# A minibinder for a bacterial RiboL-PSP-HEPN domain protein

The target, a bacterial RiboL-PSP-HEPN domain-containing protein (possibly one domain of it): MEEQISHYMLRMGKFEFFLVSMDINLAHVNGANQAIMGVNWTRFAQLVEHYYPFAQFDFDRPPIRMFKETAPQFLVKSDHGGLKWDSDDVVIDSWDRLFTRSFAQLRNNIAHGNKALMPAAFTYERTGQFIAAGHALMDFVGQAIFNRGDWDGPIAFS

The starting 82-residue minibinder: SLRELLDDQVNYIFFRQDAKFLQFSAETGEGDESTFRSFFSIGFDITRLFLEEVAERDGNVTEEEFNEIAEKQTKKVEEEYN

Predicted complex (target, then binder):
Amino acid sequence: MEEQISHYMLRMGKFEFFLVSMDINLAHVNGANQAIMGVNWTRFAQLVEHYYPFAQFDFDRPPIRMFKETAPQFLVKSDHGGLKWDSDDVVIDSWDRLFTRSFAQLRNNIAHGNKALMPAAFTYERTGQFIAAGHALMDFVGQAIFNRGDWDGPIAFS
Amino acid sequence: SLRELLDDQVNYIFFRQDAKFLQFSAETGEGDESTFRSFFSIGFDITRLFLEEVAERDGNVTEEEFNEIAEKQTKKVEEEYN
């Protein structure tokens, strides 16, 4: 699980860097110091919608259906002190919701839950399933939208 | 919201660590998984310390307090590694 998580986090980082390098308008930029804060997932979702309308998309090719049907949990205040994992009943009915409420949340949950004070957000099995879907989505974007099979290049594990 | 604040901070932390790793890899000509794990661990350490303090306050933090905690923990960890 730790190696699977480490590999996913590397590819996710490469993916975000790839997106902003391909189109700076996909960057979330801090206006005060011009630092790139990450990807503007709502803006990116608009790009994806343009090429692949959500309503007509085959979520089994790539196999990313899990992000549509099962939104990851998120941290909230606990009524009993501290923080807890919770979920909402949000319907993932757009690329915007899929990226902002599901895909991007996976990395955040891994960062918070794997060594956190709280119980893990997912079982090991479910985390592995989300990770597989995450890899598939990243590969699809690189190839199908940007025509770059080498999007995860120059940082190769040897 | 707390969710939005946490999401923004995690995105920033890991995007910065990834950029530092990519620069290191470009300067040295190679980056391996062991090297990446070192940069990645910094991101986890910052996130852990940040989350611990927010949890100690039961998530009762203003946006200003949240930003102060995030900045403090980021600088602390970065100084320890630099």
């Amino acid at each position: 699980m730790e190696e699977q998580i480490s590999h996913y986090m590397l590819r996710m980082g490469k993916f975000e860097f790839f997106l902003v390098s391909m189109d700076i308008n996909l960057a979330h930029v801090n206006g005060a110091n011009q630092a790139i804060m990450g990807v503007n997932w709502t803006r990116f979702a608009q790009l994806v919608e343009h090429y692949y309308p959500f309503a007509q998309f085959d979520f089994d090719r790539p196999p990313i259906r899990m992000f549509k049907e099962t939104a990851p949990q998120f941290l909230v205040k606990s009524d009993h002190g501290g923080l807890k994992w919770d979920s909402d009943d949000v319907v993932i009915d757009s690329w915007d919701r899929l990226f902002t409420r599901s895909f991007a949340q996976l990395r955040n949950n891994i960062a918070h839950g794997n060594k956190a004070l709280m119980p893990a957000a997912f079982t090991y099995e479910r985390t592995g399933q989300f990770i597989a879907a995450g890899h598939a989505l990243m590969d699809f974007v690189g190839q199908a939208i940007f025509n770059r099979g080498d999007w995860d290049g120059p940082i190769a594990f040897s | 919201s707390l969710r939005e604040l946490l999401d923004d901070q995690v995105n920033y932390i890991f995007f910065r660590q990834d950029a530092k790793f990519l620069q290191f890899s470009a300067e040295t000509g190679e980056g391996d998984e062991s090297t990446f794990r070192s940069f990645f661990s910094i991101g986890f350490d910052i996130t852990r310390l940040f989350l611990e303090e927010v949890a100690e306050r039961d998530g009762n933090v203003t946006e200003e307090e949240f930003n102060e905690i995030a900045e403090k923990q980021t600088k602390k960890v970065e100084e320890e590694y630099n």

The binder initially laid two helices across a largely helical site, including the target's Met9 to Val20 and Arg101 to His112, bordered by strands and loops near Met37, Leu75 and Phe157. All structures and binding outcomes here were computed, and none was measured. Each design modified the incumbent, the best design up to that point, and was compared with it.

## 1. Positions 40 and 51

The first design changed Phe40 to Ala and Leu51 to Gln on the second helix. Phe40 had rested on target Ser6 and Met9, and Leu51 on target Leu75, Leu83 and His112. Predicted stability was essentially unchanged, so the starting design stayed.

Ala40 made no steady contact, while Gln51 hydrogen-bonded to target His112 and reached Leu117. The substitutions may each have been harmless, or may have offset one another.

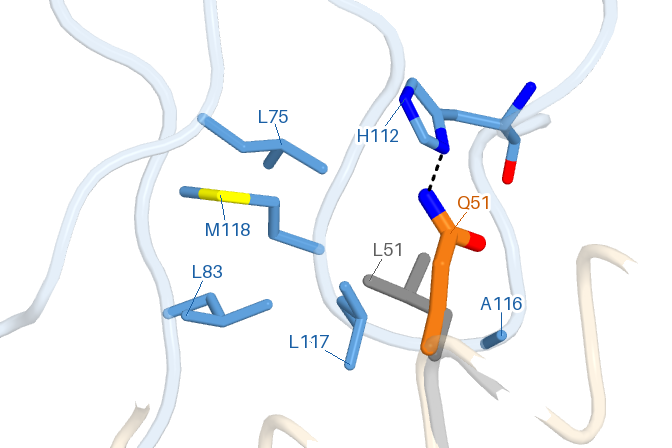
Leu51 to Gln near target Leu75, Leu83, His112 and Leu117, with the old side chain gray, the new one orange and target residues blue. These views use one predicted model apiece and draw its polar contacts as dashes; only those that persist from model to model count as bonds in the text.

## 2. Positions 7 and 37

Asp7 to Glu, on the first helix, came with Arg37 to Met, on the second. Asp7 had hydrogen-bonded to target Asn108, and Arg37 to target Ser6. The pair was predicted to stabilize the complex and was carried forward.

Glu7 bonded to both Gln105 and Asn108 of the target, and Met37 lay against Ser6. Glutamate's extra methylene plausibly helped it span those amides, though neither substitution was isolated.

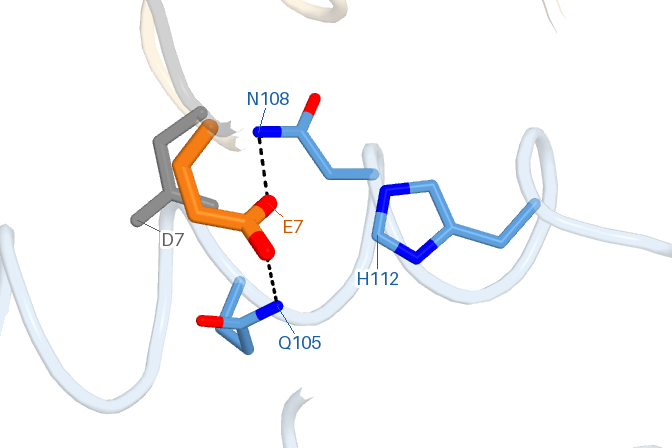
Asp7 to Glu beside target Gln105, Asn108 and His112.

## 3. Position 47

Thr47 to Ser removed a methyl group from a second-helix residue that touched target His112. The result was a predicted loss, and Thr47 stayed.

The model could not place this binder reliably, so no new contacts explained the result.

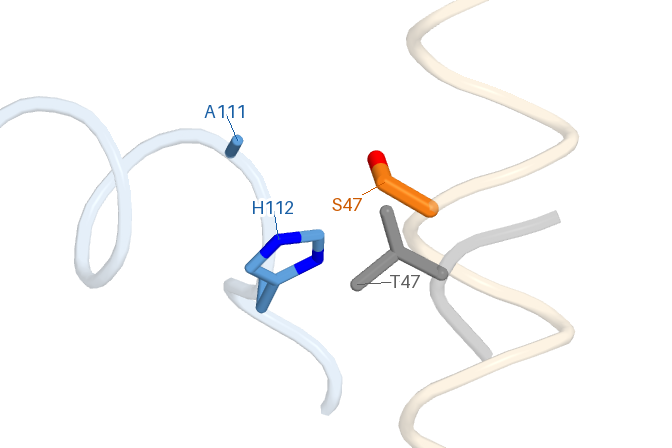
Thr47 to Ser beside target Ala111 and His112.

## 4. Positions 18 and 37

This design changed Asp18 to Leu and returned Met37 to Arg. On the first helix, Asp18 had touched target Gly13 and formed a salt bridge with Arg107, but also sat near the like-charged Glu16. Met37 had contacted target Ser6. A predicted gain made this the incumbent.

Leu18 still covered target Gly13, and Arg37 still met Ser6. Removing a repulsion and placing a nonpolar group over glycine may have outweighed the lost salt bridge, although the restored arginine could also have contributed.

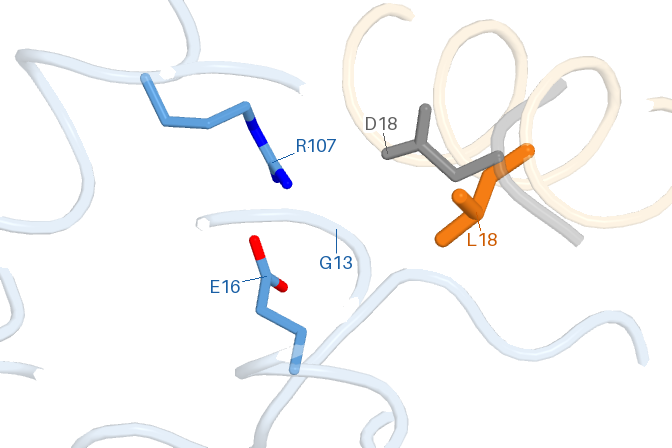
Asp18 to Leu among target Gly13, Glu16 and Arg107.

## 5. Positions 40, 45 and 51

The second helix received Phe40 to Ile, Asp45 to Glu and Leu51 to Met. Phe40 had touched target Met1 and Met9, Asp45 had no steady partner, and Leu51 lay on target Leu75 and His112. Together they were predicted to stabilize the complex, and all were kept.

Neither Ile40 nor Glu45 held a steady contact, and Met51 remained on target His112. The binder shifted, letting its Gln9 and the backbone of its Leu6 hydrogen-bond to that histidine, while Glu7 lost its bond to target Gln105. The benefit may have come from this reseating.

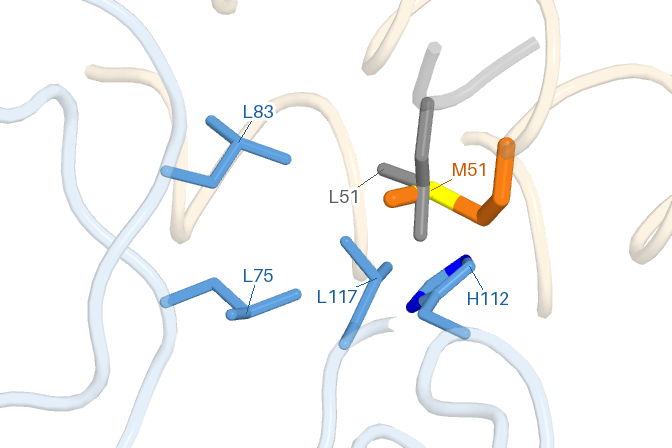
Leu51 to Met near target Leu75, Leu83, His112 and Leu117.

## 6. Position 18

Leu18, by now resting against target Phe17, was shortened to Ala. This was predicted to destabilize the complex, and leucine was retained.

Ala18 touched target Gly13 instead, and the binder's Arg3 and Leu6 lost hydrogen bonds to target Gln105 and His112, respectively. A methyl group was probably too short to reach the aromatic ring.

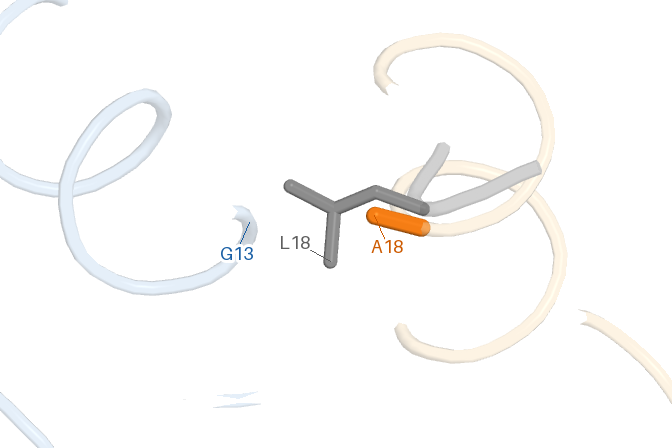
Leu18 to Ala near target Gly13, with the old binder overlaid on the new pose.

## 7. Positions 21 and 33

Phe21 to Leu was paired with Glu33 to Asp. On the first helix, Phe21 had lain against target Ile155 and Phe157. On the second, Glu33 had formed a salt bridge with target Lys14, touched Pro154 and hydrogen-bonded to the Ile155 backbone. The predicted loss was large, and the pair was dropped.

Leu21 had no steady partner. Asp33 kept the salt bridge and touched target Leu10, but lost Pro154 and Ile155. Both smaller residues seemed to release the target's C-terminal loop, and preserving the charge pair was not enough.

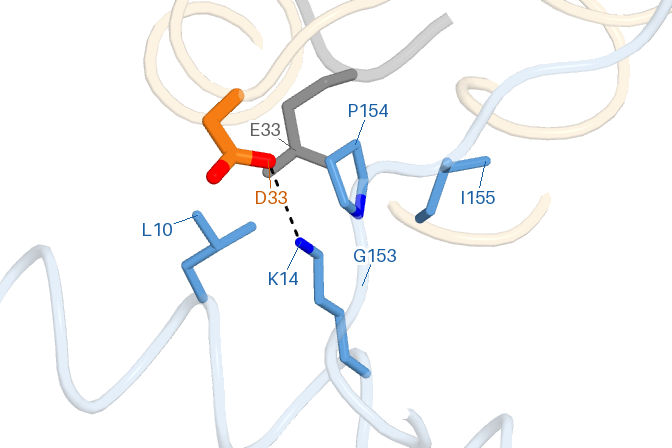
Glu33 to Asp near target Leu10, Lys14, Pro154 and Ile155.

## 8. Positions 32 and 36

Next came Asp32 to Tyr, in the loop between the helices, and Phe36 to Trp, on the second helix. Asp32 had only grazed target Ile155 and Ala156, whereas Phe36 nestled against target Leu10, Lys14 and Ile155. The pair was predicted to destabilize the complex greatly and was set aside.

No dependable binding arrangement emerged. Crowding near target Ile155 by either larger side chain was one possible cause.

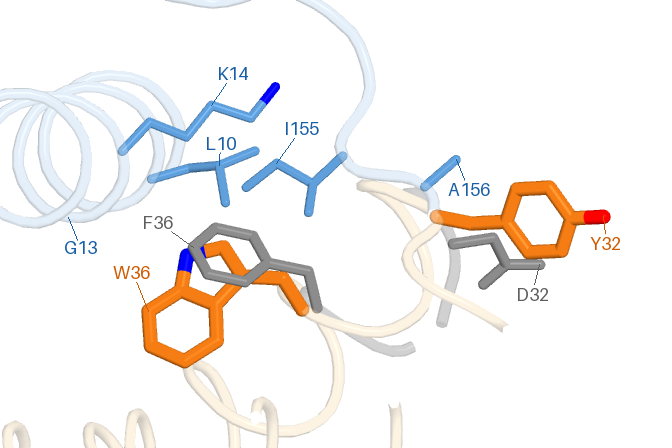
Phe36 to Trp and Asp32 to Tyr near target Leu10, Lys14, Ile155 and Ala156, with the variant overlaid on the earlier design's pose.

## 9. Position 36

Phe36 to Leu put a smaller side chain at the same contact with target Leu10, Lys14 and Ile155. Predicted stability held about level, and the incumbent remained.

Leu36 kept target Leu10 and Lys14 but no longer reached Ile155. In this background, nonpolar packing apparently sufficed without an aromatic ring.

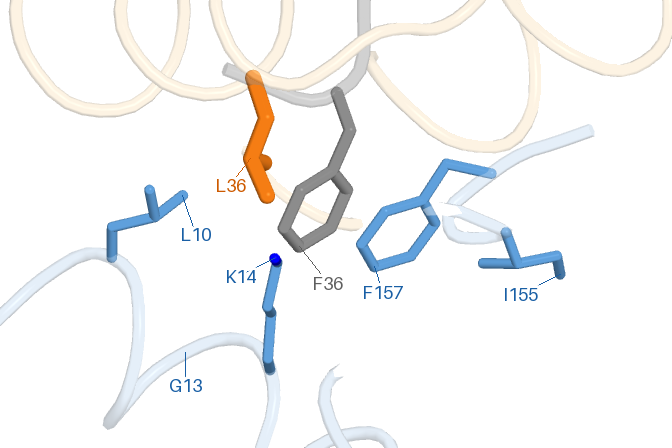
Phe36 to Leu near target Leu10, Lys14 and Ile155.

## 10. Positions 9, 51 and 59

This design combined Gln9 to Phe, Met51 to Ile and Gly59 to Pro. Gln9, on the first helix, had hydrogen-bonded to target His112, which Met51 also touched. Gly59, in a loop, had brushed target Lys77 and Leu83. A large predicted loss left the incumbent in place.

The binder's position became uncertain. Phenylalanine could not supply glutamine's hydrogen bond, isoleucine branches close to the backbone, and proline restricts a loop, so any of them might have been responsible.

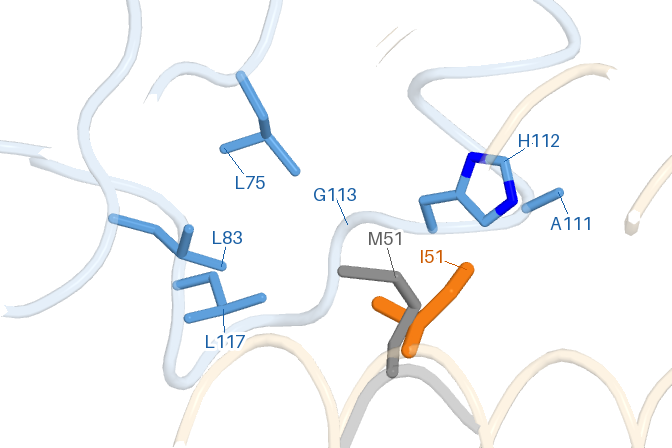
Met51 to Ile near target Leu75, Leu83, His112 and Leu117, with the variant overlaid on the earlier design's pose.

## 11. Position 15

Phe15 to Tyr added a hydroxyl to a first-helix ring that lay against target Glu16, Val20, Ile36 and Gly38. The substitution brought a predicted gain and was carried forward.

Tyr15 hydrogen-bonded to target Glu16 while packing against it, Ile36, Met37 and Gly38. The hydroxyl probably helped by giving the nearby carboxylate a partner while the ring preserved most of the packing.

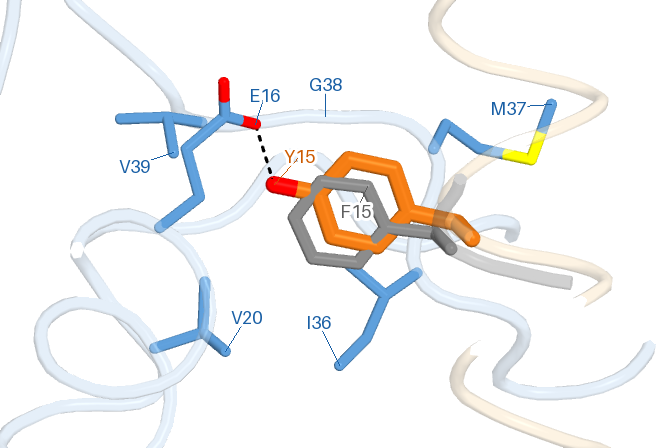
Phe15 to Tyr among target Glu16, Val20, Ile36, Met37 and Gly38.

## 12. Positions 36 and 58

Phe36 to Leu was combined with Asp58 to Arg. Phe36 had contacted target Leu10, Lys14 and Ile155, and Asp58, in the loop after the second helix, target Gly81 and Gly82. The complex was predicted to be strongly destabilized, so neither was kept.

Leu36 again lost target Ile155. Arg58 bonded to the target backbone at His80, but Glu7 lost its bond to target Asn108, and Glu33 its main-chain bond to Ile155. The charge reversal was a suspect, though Leu36 had not been tested alone with Tyr15 present.

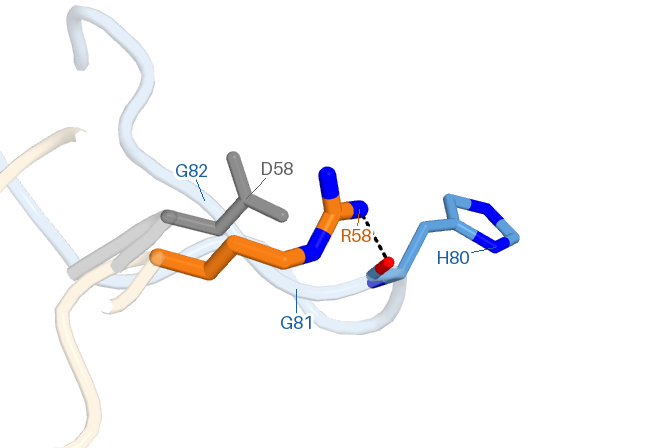
Asp58 to Arg beside target His80, Gly81 and Gly82.

## 13. Position 47

Thr47 to Ser was tried on the current incumbent, where threonine touched target Ala111 and His112. It was predicted to stabilize the complex and was adopted.

Ser47 only skimmed those residues, and the binder's Leu6 lost its contact with target Leu75 and its backbone bond to His112. The contacts did not explain the gain. Since the same substitution gave a predicted loss in design 3, its effect appeared to depend on the surrounding sequence and pose.

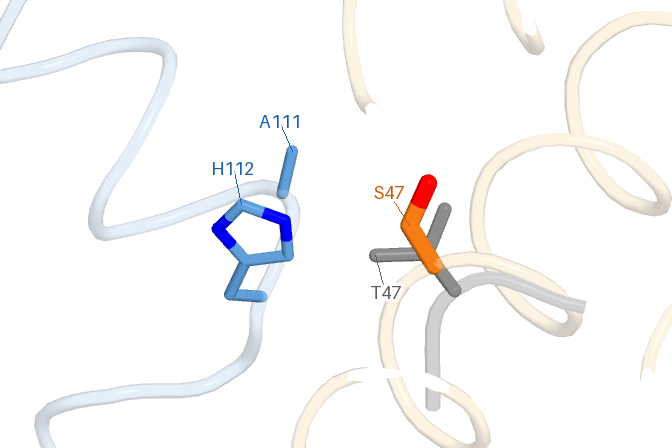
Thr47 to Ser next to target Ala111 and His112.

## 14. Positions 3 and 33

Arg3 to Glu accompanied Glu33 to Met. Early in the first helix, Arg3 had touched target Phe74, formed a salt bridge with Asp88, and bonded to Gln105 and the backbone of the like-charged Arg101. Glu33 had linked target Lys14 and Ile155. The outcome was a large predicted loss, and the incumbent stood.

No reliable placement was found. Glu3 would have faced another acid in target Asp88, and Met33 could not pair with Lys14, so either might have removed an anchor.

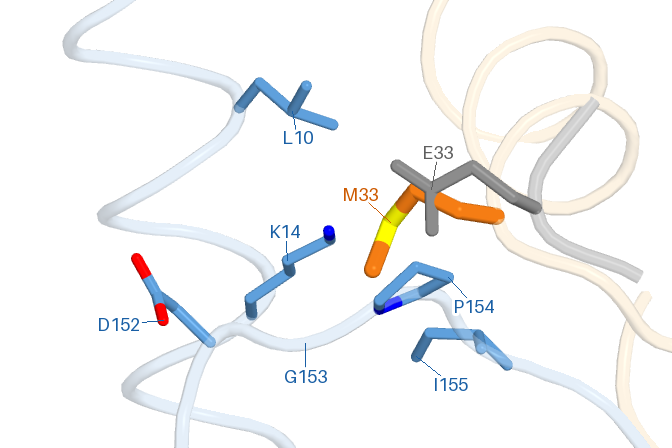
Glu33 to Met near target Lys14, Pro154 and Ile155, with the variant overlaid on the earlier design's pose.

## 15. Positions 15, 36 and 58

Here the substitutions were Tyr15 to Gln, Phe36 to Val and Asp58 to Ser. Tyr15 had bonded to target Glu16 and covered Ile36 and Gly38. Phe36 had met target Leu10, Lys14 and Ile155, and Asp58 target Gly82. Predicted to destabilize the complex severely, the set was discarded.

The model settled on no trustworthy pose. Losing aromatic bulk in separate patches may have cost too much packing, but the individual effects were unresolved.

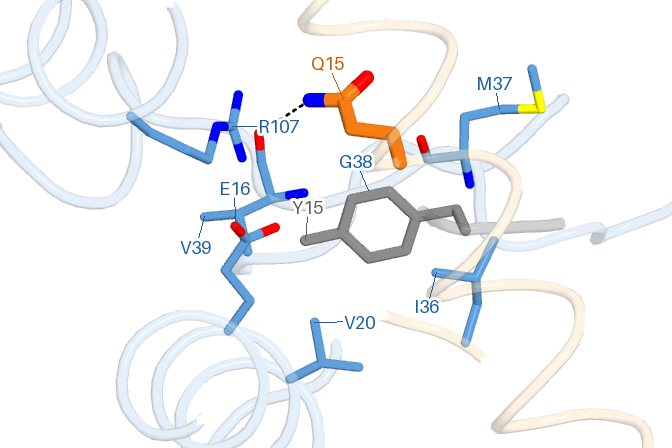
Tyr15 to Gln near target Glu16, Ile36, Gly38 and Arg107.

## 16. Positions 36 and 51

Phe36 to Leu was joined by Met51 to Leu. Phe36 had lain on target Leu10, Lys14 and Ile155, and Met51 on target His112 and Leu117. This produced a large predicted loss and was not adopted.

Leu36 held only target Leu10, and Leu51 exchanged target Leu117 for Leu75 and Leu83. As in design 12, Glu7 lost its bond to target Asn108, and the binder's Phe14 left target Gly13 for Met9 and Ala111. That shared pattern suggested Leu36 might be less tolerated in later backgrounds, so Leu51 could not be blamed alone.

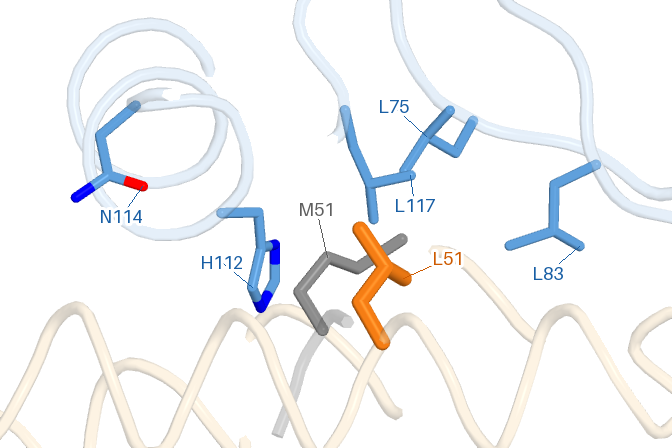
Met51 to Leu near target Leu75, Leu83, His112 and Leu117.

## The best design

Design 13 was the best overall: SLRELLEDQVNYIFYRQLAKFLQFSAETGEGDESTFRSFISIGFEISRLFMEEVAERDGNVTEEEFNEIAEKQTKKVEEEYN

It carried Glu7, Tyr15, Leu18, Ile40, Glu45, Ser47 and Met51. Its interface was modelled with confidence, and its predicted gain over the start was large.

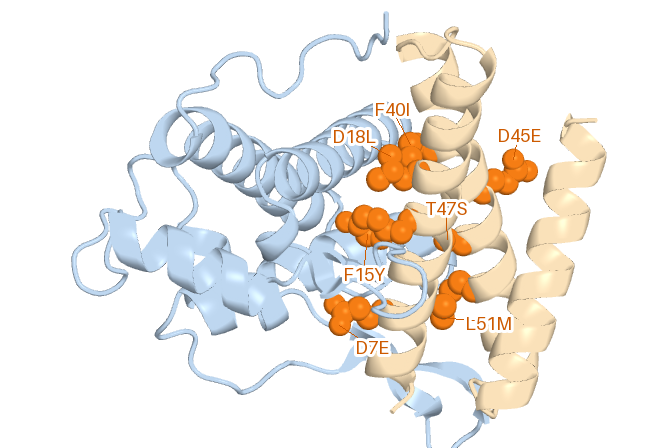
The whole final complex, with the target pale blue, the binder pale orange and side chains that differ from the start as orange spheres.

## What this target wants

The predictions favored tyrosine at binder position 15, to cover target Ile36 and Gly38 and bond to Glu16, and a nonpolar residue larger than alanine at 18, against target Phe17. Both preferences were supported by single substitutions.

Evidence from combined substitutions favored holding the target's C-terminal loop with aromatic Phe21 and the long acidic Glu33, which also paired with target Lys14. Phe36 was the safest choice beside them. At the other end, the favored designs had a positive Arg3 for target Asp88, hydrogen-bonding Glu7 and Gln9 for target Asn108 and His112, and a flexible Met51 against His112 and Leu117. Position 40 did not need a ring, and serine at 47 helped only in context.

The predictions argued against shrinking position 18, shortening 21 and 33 together, enlarging 32 and 36 together, or giving up the charges of Arg3 and Glu33 together. They also advised caution with arginine at 58, and with assuming that a substitution tolerated in one background would be tolerated in another.